# Designing a minibinder for a pterin-binding domain

The surface this binder covers combines exposed strand edges, a hydrophobic patch and charged loops, with helices along one side. It belongs to a pterin-binding domain-containing protein from the Terrabacteria group.

Target sequence: MASGVARERILVDPGFGFGKTVQQNLEIIRRLRELRVLQLPVVIGPSRKGTIGRVLGGLPVQERVEGTAAAVVVAIINGADVIRVHDVRVMTRVARMTDAIVRSEQGE

Starting binder, 64 residues: QEFILIDEIPPPEDENEGPFILIEKSLEELKGKEFYVIKPDGIYKIEFKEIDGKIYVKVEKIKQ

Structure prediction before any mutation:
Amino acid sequence: MASGVARERILVDPGFGFGKTVQQNLEIIRRLRELRVLQLPVVIGPSRKGTIGRVLGGLPVQERVEGTAAAVVVAIINGADVIRVHDVRVMTRVARMTDAIVRSEQGE
Amino acid sequence: QEFILIDEIPPPEDENEGPFILIEKSLEELKGKEFYVIKPDGIYKIEFKEIDGKIYVKVEKIKQ
């Protein structure tokens, strides 16, 4: 790491899609919370990726927004701190609603 | 120098493209800040800035 960079400015991305099978990519999201051992904020970018198309029966890139939203929701539930997406407006609303649900009782 | 408007990124033809969103911080809190992402293939620097009320992002791979 570069010296002098605050840890809150350093993010870890497990590389959804990056040379992985459909099953491996789904497991990254399902087991995302395991990355908390690194004690750094976690980024994941599932947006419109091939895994989504394959799971949903061969959808082209343009038809993957709903599958992306589902992946975003689950990733947030499983501890993602940052979501990397193409449809920023749409997914910001998805992320904010999901985060409100997940964190509604955590601060007791 | 290749900043992209975060709200007007066209639908991708390449499934690996896209900006970042920080769930724990609003985009307003990101202005003028830079972040570093550790990925399997290297480290990436992410910068946010605001021009005329619109938020832009630049992403560049940094040599390790």
């Amino acid at each position: 790491m570069a010296s002098g960079v605050a840890r809150e400015r350093i993010l870890v991305d497990p590389g959804f899609g990056f040379g992985k099978t459909v099953q491996q990519n789904l497991e990254i999201i399902r087991r995302l919370r395991e990355l908390r051992v690194l004690q750094l904020p976690v980024v994941i970018g599932p947006s419109r990726k091939g895994t989504i198309g394959r799971v949903l029966g061969g959808l082209p890139v343009q038809e993957r927004v709903e599958g992306t939203a589902a992946a975003v929701v689950v990733a947030i539930i499983n501890g993602a701190d940052v979501i990397r997406v193409h449809d920023v407006r749409v997914m910001t609303r998805v992320a904010r609603m999901t985060d409100a649900i997940v964190r509604s009782e955590q601060g007791e | 120098q290749e900043f992209i408007l975060i709200d007007e990124i066209p639908p991708p033809e390449d499934e690996n493209e896209g900006p970042f969103i920080l769930i724990e911080k609003s985009l307003e809190e990101l202005k003028g800040k830079e972040f570093y992402v550790i990925k399997p293939d290297g480290i990436y620097k992410i910068e946010f800035k605001e021009i005329d009320g619109k938020i832009y992002v630049k992403v560049e791979k940094i040599k390790q």

All structures and changes in binding described here are computed from predicted interfaces, with nothing measured. Each trial makes one or two replacements in the reference, meaning the best binder so far, and is compared with it.

## The strands and their flanking residues

Trial 1. Binder Pro19 pairs its backbone with target Val85 and rests on Val88. What happens on changing proline 19 to histidine?

Prediction: The modelled interaction gets stronger, and His19 enters the reference. Its own contacts are unchanged and do not explain the gain, though elsewhere binder Asp7 forms a salt bridge with target Arg96.

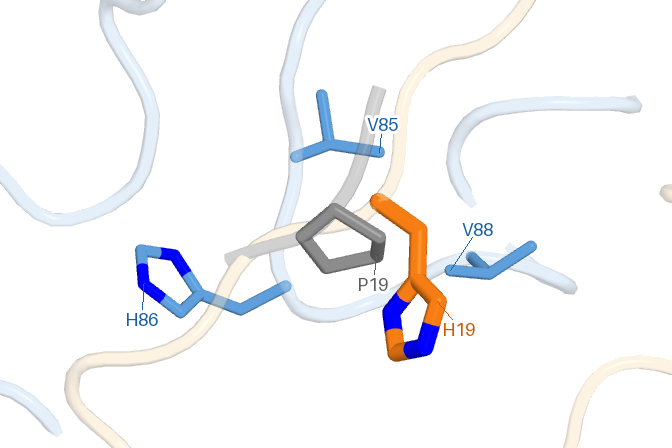
Proline 19 (gray) to histidine (orange), with target Val85, His86 and Val88 in blue. Here and below, any dashes link polar atoms that lie close in one sampled model; the text counts only contacts that most of the models share.

Trial 2. Binder Ile23 lies against target Ile76, Asp81, Ile83 and Asp99, pairing backbones with Asp81. What does changing isoleucine 23 to proline do?

Prediction: The modelled interaction stays about level, so the reference stands. Proline, which has no backbone NH, keeps only the Ile76 contact. New hydrogen bonds from binder Glu24 and Ser26 to target Asp99 and Asp81 may compensate.

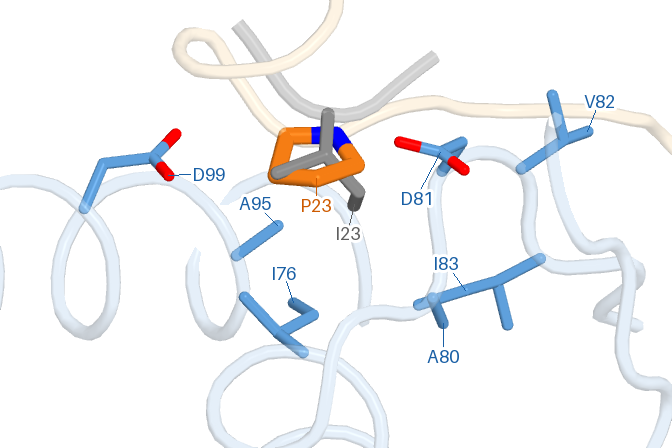
Isoleucine 23 to proline, among target Ile76, Asp81, Ile83 and Asp99.

Trial 3. Binder Glu34 grazes target Arg9, and binder Tyr44 hydrogen-bonds to target Arg84. What follows from glutamate 34 to lysine together with tyrosine 44 to histidine?

Prediction: The pair weakens the modelled interaction and is dropped. Lys34 still only skims Arg9, while His44 has no lasting contact. The lost hydrogen bond is a plausible cause, but neither replacement is tested alone.

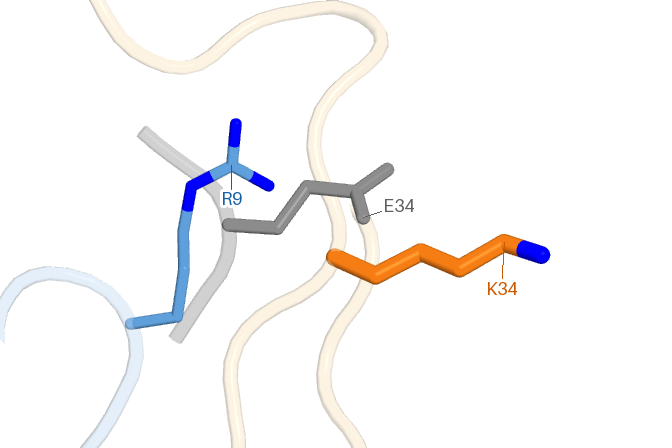
Glutamate 34 to lysine, beside target Arg9.

Trial 4. In the binder's second strand, Val37 sits on target Leu11 and Val43. How does valine 37 to leucine fare?

Prediction: The modelled interaction gets weaker, and valine stays. Leucine also reaches target Val12 and Asp13, but the binder's Asp7 salt bridge and some other contacts disappear. The longer side chain may disturb how the binder sits.

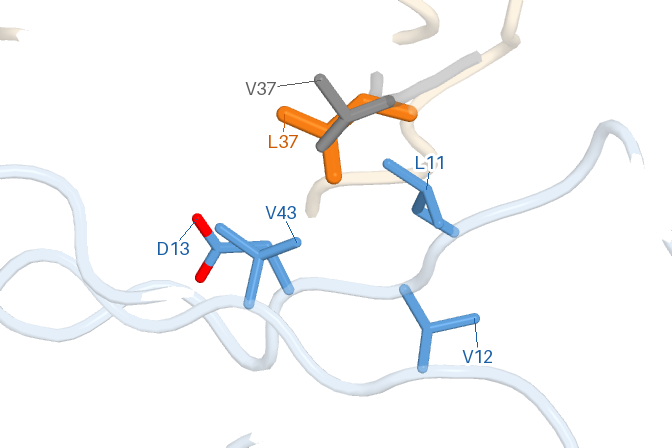
Valine 37 to leucine, with target Leu11, Val12, Asp13 and Val43.

Trial 5. Lys25, in the binder's helix, hydrogen-bonds to target Ala80 and Asp99 and touches Arg103, while binder Lys33 leans on target Arg9. What comes of lysine 25 to histidine plus lysine 33 to leucine?

Prediction: Together they strengthen the modelled interaction, and both are carried forward. His25 gives up Ala80 but adds packing and a further hydrogen bond to Asp99, and Leu33 stays on Arg9. A ring that can donate a hydrogen bond may suit that aspartate, although this trial cannot divide the credit.

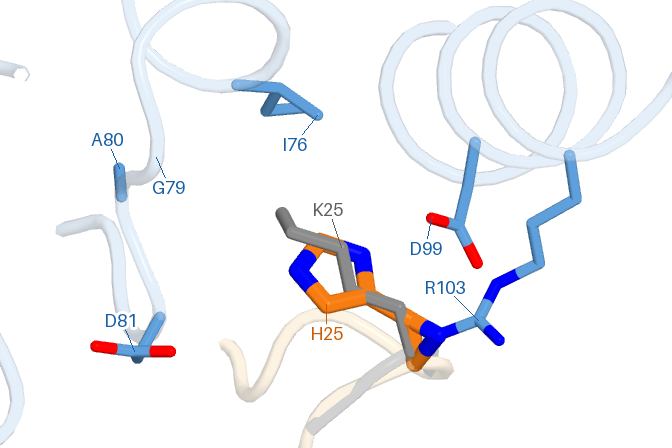
Lysine 25 to histidine, near target Ala80, Asp99 and Arg103.

Trial 6. With binder Val37 resting on target Leu11 and Val43, what is the effect of valine 37 to tryptophan?

Prediction: A weaker modelled interaction results, leaving the reference unchanged. Tryptophan keeps both contacts, reaches target Arg84 and hydrogen-bonds to Asp13. However, binder Phe20, Ile21 and Phe35 lose hydrophobic contacts, suggesting that the large ring displaces its neighbours.

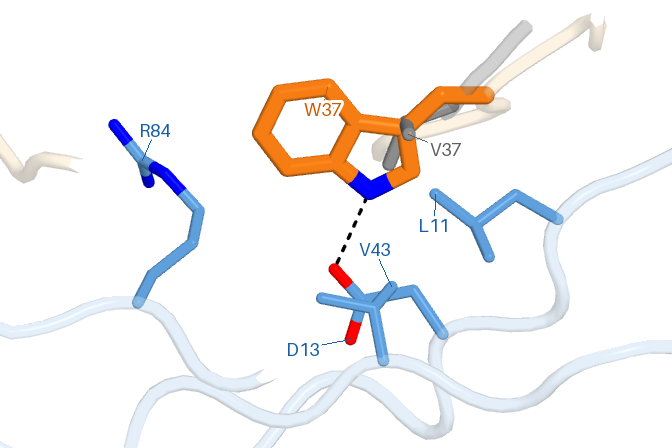
Valine 37 to tryptophan, with target Leu11, Asp13, Val43 and Arg84.

## The long loop and the first strand

Trial 7. Binder Glu17 brushes target Arg84 and His86, and binder Phe48 lies on target Val82. What about glutamate 17 to arginine combined with phenylalanine 48 to tyrosine?

Prediction: The modelled interaction gets much weaker, and neither is kept. The binder cannot be placed reliably, so its new contacts are unknown. Positive charge near Arg84 or a hydroxyl beside the nonpolar Val82 could be responsible.

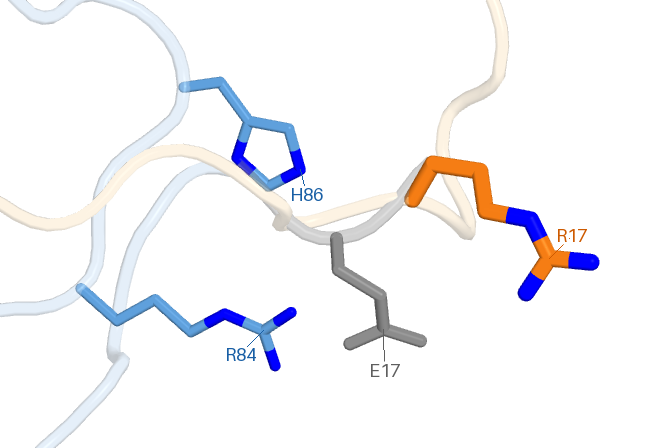
Glutamate 17 to arginine, near target Arg84 and His86.

Trial 8. Pro12, in the binder's long loop, makes no consistent contact with the target. What happens with proline 12 to serine?

Prediction: The modelled interaction grows stronger, and Ser12 joins the reference. Its backbone hydrogen-bonds to target Arg48 and to the backbone of His86, against which it also rests. Removing the proline ring frees an NH and probably lets the loop settle closer.

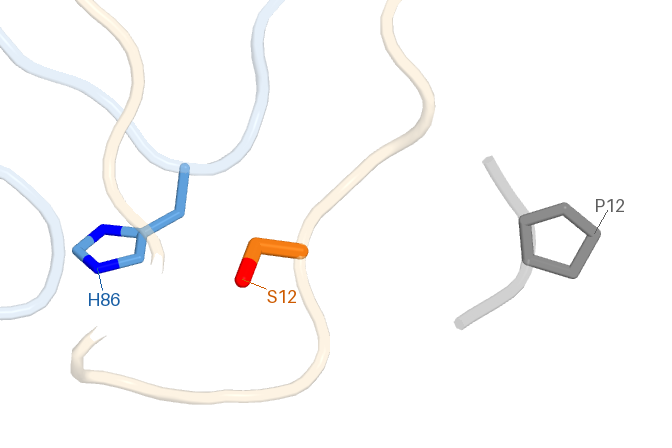
Proline 12 to serine beside target His86, with the old binder overlaid on the new pose.

Trial 9. Binder Ile23 still touches target Ile76, Ile83 and Asp99 and pairs with Asp81. How does isoleucine 23 to proline fare in this reference?

Prediction: Here the modelled interaction becomes much weaker, so isoleucine remains. Proline touches Ile76, Asp81 and Ile83 but loses Asp99 and the backbone bond, and binder Gly18 loses its bond to target Arg84. The contrast with trial 2 suggests that the cost depends on how the rest of the binder adjusts.

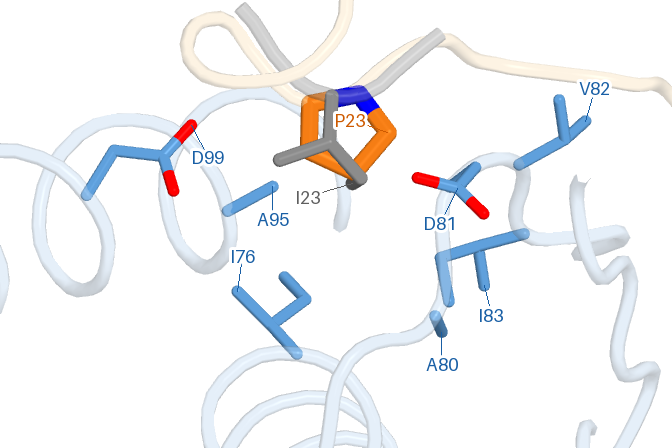
Isoleucine 23 to proline, surrounded by target Ile76, Asp81, Ile83 and Asp99.

Trial 10. Binder His19 pairs backbones with target Val85 and touches Val88. What does histidine 19 to leucine bring?

Prediction: The modelled interaction weakens sharply, and histidine is retained. Leucine makes the same contacts as histidine and proline did, so contacts do not explain the differences among them.

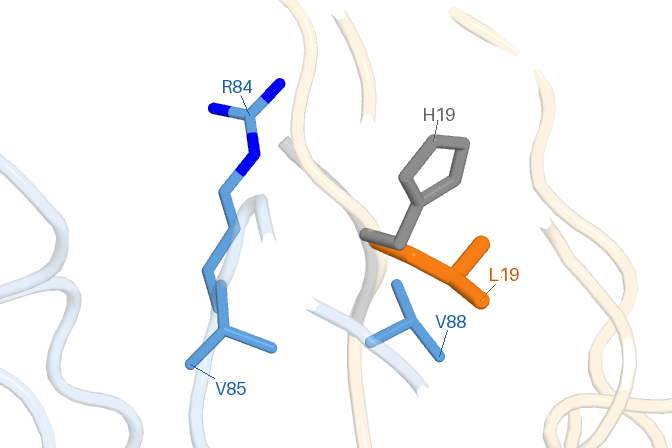
Histidine 19 to leucine, with target Arg84, Val85 and Val88.

## The helix and the second strand

Trial 11. Glu29, in the binder's helix, has no regular partner on the target. What if its charge is reversed, glutamate 29 to lysine?

Prediction: The modelled interaction hardly changes, and the reference stays. Lys29 forms a salt bridge with target Asp81, which may only just repay the cost of drawing both charges away from water.

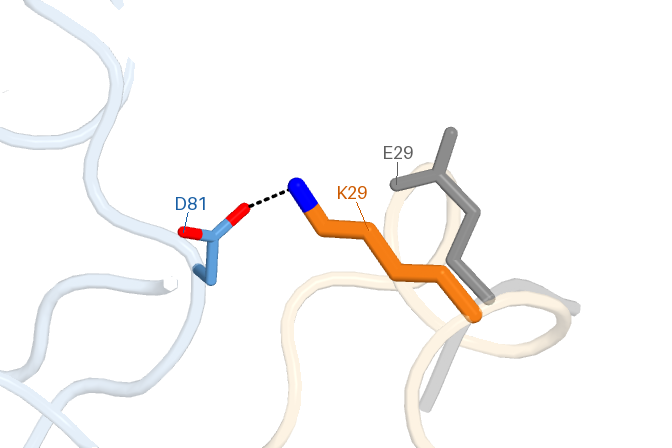
Glutamate 29 to lysine, beside target Asp81.

Trial 12. Binder Val37 covers target Leu11 and Val43. What results from valine 37 to glutamine?

Prediction: The modelled interaction is much weaker, and the replacement is discarded. Glutamine hydrogen-bonds to target Asp13 but leaves both hydrophobic partners, while binder Lys39 loses its salt bridge to that aspartate. A polar bond seems a poor exchange for valine's fit.

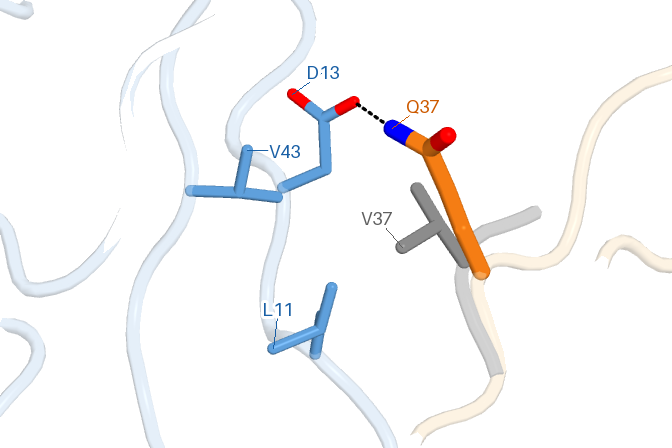
Valine 37 to glutamine, with target Leu11, Asp13 and Val43.

Trial 13. Binder Ile23 meets target Ile76, Asp81, Ile83 and Asp99, and binder Val37 meets target Leu11 and Val43. How do isoleucine 23 to proline and valine 37 to leucine behave together?

Prediction: They make the modelled interaction much weaker and are set aside. Pro23 loses Ile83, Asp99 and the backbone bond to Asp81, and Leu37 loses Val43. Both may contribute, since each has been unfavorable alone.

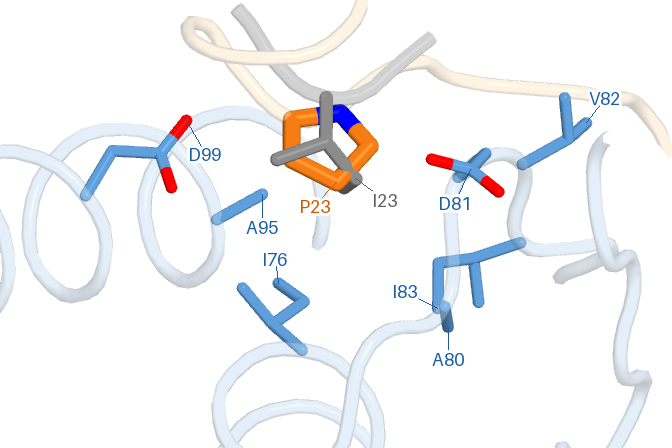
Isoleucine 23 to proline, facing target Ile76, Asp81, Ile83 and Asp99.

Trial 14. Binder Tyr36 pairs its backbone with target Arg9 and Leu11. What is the effect of tyrosine 36 to asparagine?

Prediction: The modelled interaction holds about steady, and the reference keeps tyrosine. Asparagine preserves the pairing and adds a hydrogen bond to target Glu8. This position appears to work mainly through its backbone.

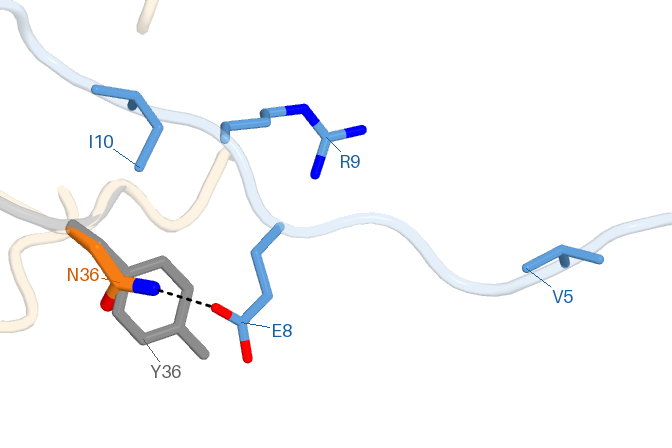
Tyrosine 36 to asparagine, near target Val5, Glu8, Arg9 and Ile10.

## The strands and their adjoining loops

Trial 15. Leu22, in the binder's first strand, lightly contacts target Asp81 and Val82. What follows from leucine 22 to arginine?

Prediction: The modelled interaction gets far weaker, so leucine stays. No dependable arrangement of the complex emerges. Leucine may support the binder's own fold, which its slight contact with the target would not reveal.

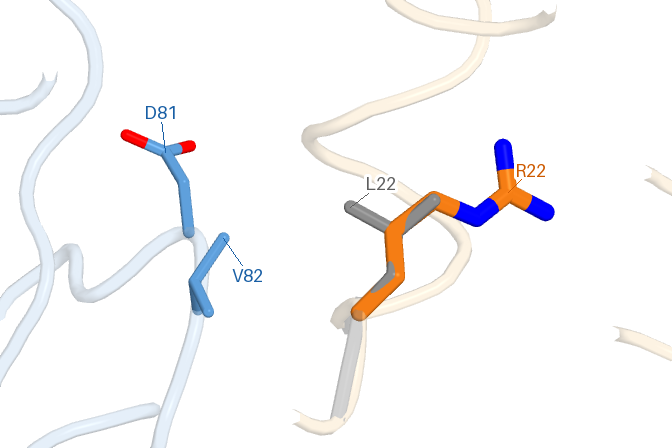
Leucine 22 to arginine, beside target Asp81 and Val82.

Trial 16. Binder Glu29 has no stable target contact, and binder Leu33 just reaches target Arg9. What about glutamate 29 to lysine with leucine 33 to lysine?

Prediction: Little changes in the modelled interaction, and neither is adopted. Lys29 again bridges to target Asp81, and Lys33 rests on Arg9. Taken with trial 11, this suggests that either residue serves at position 33, pointing indirectly to His25 for the gain in trial 5.

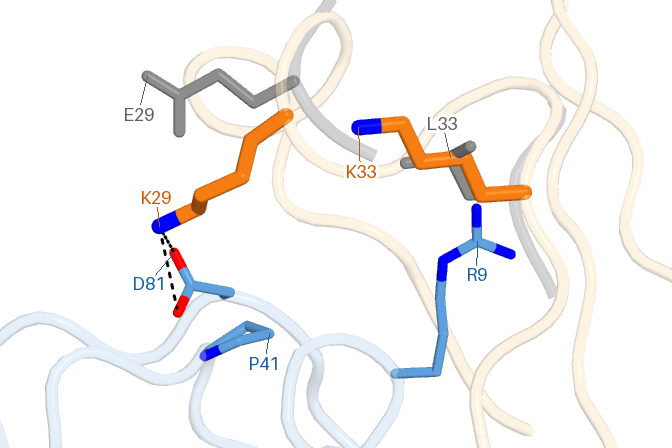
Glutamate 29 to lysine and leucine 33 to lysine, with target Arg9, Pro41 and Asp81.

Trial 17. The backbone of binder Gly18 hydrogen-bonds to target Arg84. What does glycine 18 to lysine do?

Prediction: The modelled interaction is about as strong as before, and glycine remains. Lysine lies along target Arg84, Val85 and His86. That added packing may be offset by repulsion from Arg84 and the loss of binder Ser12's contacts.

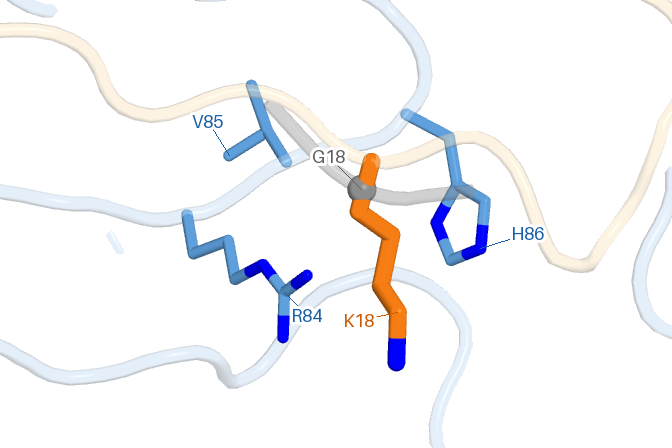
Glycine 18 to lysine, with target Arg84, Val85 and His86.

Trial 18. Binder Ile23 pairs with target Asp81 amid Ile76, Ile83 and Asp99, while binder Leu33 grazes target Arg9. What comes of isoleucine 23 to proline alongside leucine 33 to lysine?

Prediction: The modelled interaction gets weaker, and the reference stands. Pro23 retains only Ile76, and Lys33 lies against Arg9. Proline is the likelier cause, given its effect alone on this reference in trial 9.

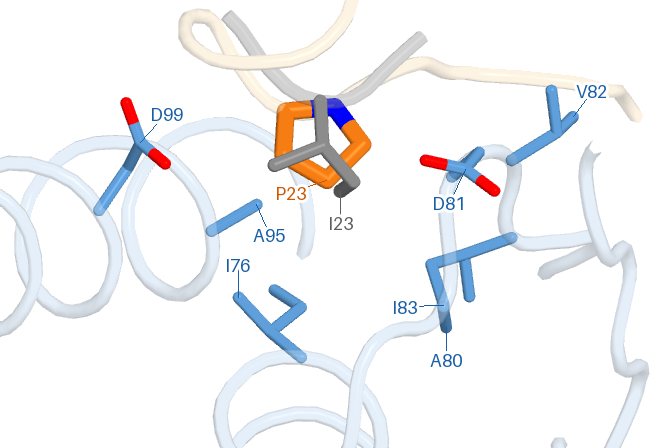
Isoleucine 23 to proline, near target Ile76, Asp81, Ile83 and Asp99.

Trial 19. Binder Glu2 makes no lasting target contact, and binder Val37 sits on target Leu11 and Val43. What happens with glutamate 2 to lysine and valine 37 to leucine?

Prediction: A much weaker modelled interaction rules the pair out. Lys2 finds no steady partner, and Leu37 extends to target Val12 and Asp13. The binder shifts, and its Ser12 loses hydrogen bonds to target Arg48 and His86. Crowding by leucine would fit trial 4, though Lys2 may contribute.

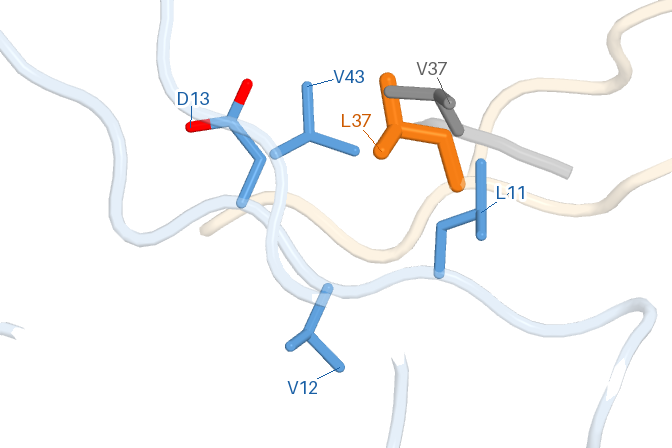
Valine 37 to leucine, among target Leu11, Val12, Asp13 and Val43.

## The whole interface

The best design overall is the reference from trial 8: QEFILIDEIPPSEDENEGHFILIEHSLEELKGLEFYVIKPDGIYKIEFKEIDGKIYVKVEKIKQ

It carries proline 12 to serine, proline 19 to histidine, lysine 25 to histidine and lysine 33 to leucine. Its modelled interaction is much stronger than the starting binder's, and its interface is predicted with moderate confidence.

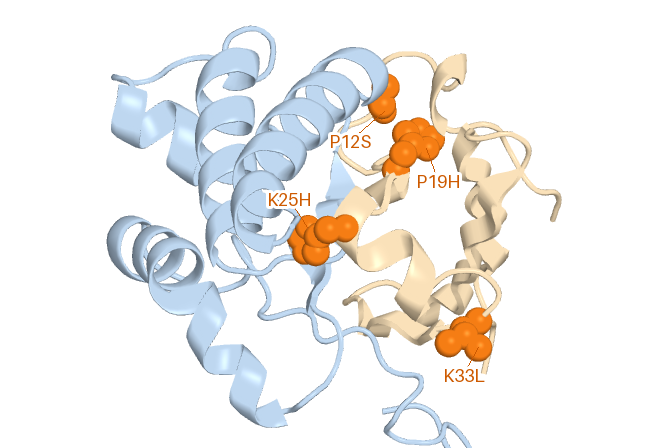
The final complex, with the target pale blue, the binder pale orange and side chains that differ from the start as orange spheres.

The predictions favor a binder that pairs backbones along two stretches of the target. Binder His19, Ile21 and Ile23 pair with target Val85, Ile83 and Asp81, and binder position 36, as tyrosine or asparagine, pairs with target Arg9 and Leu11. Closely fitting hydrophobic side chains accompany this pairing, notably binder Phe20, Ile21, Ile23 and a compact Val37 on target Leu11 and Val43.

Around that core, the predictions favor serine at binder position 12 near target His86, histidine at 19 and probably histidine at 25 against target Asp99. They argue against larger or polar residues at 37, proline at 23, leucine at 19 and arginine at 22, as well as the paired replacements tried at 17 and 48 and at 34 and 44. An added salt bridge or hydrogen bond does not by itself improve predicted binding, especially when it costs contacts elsewhere.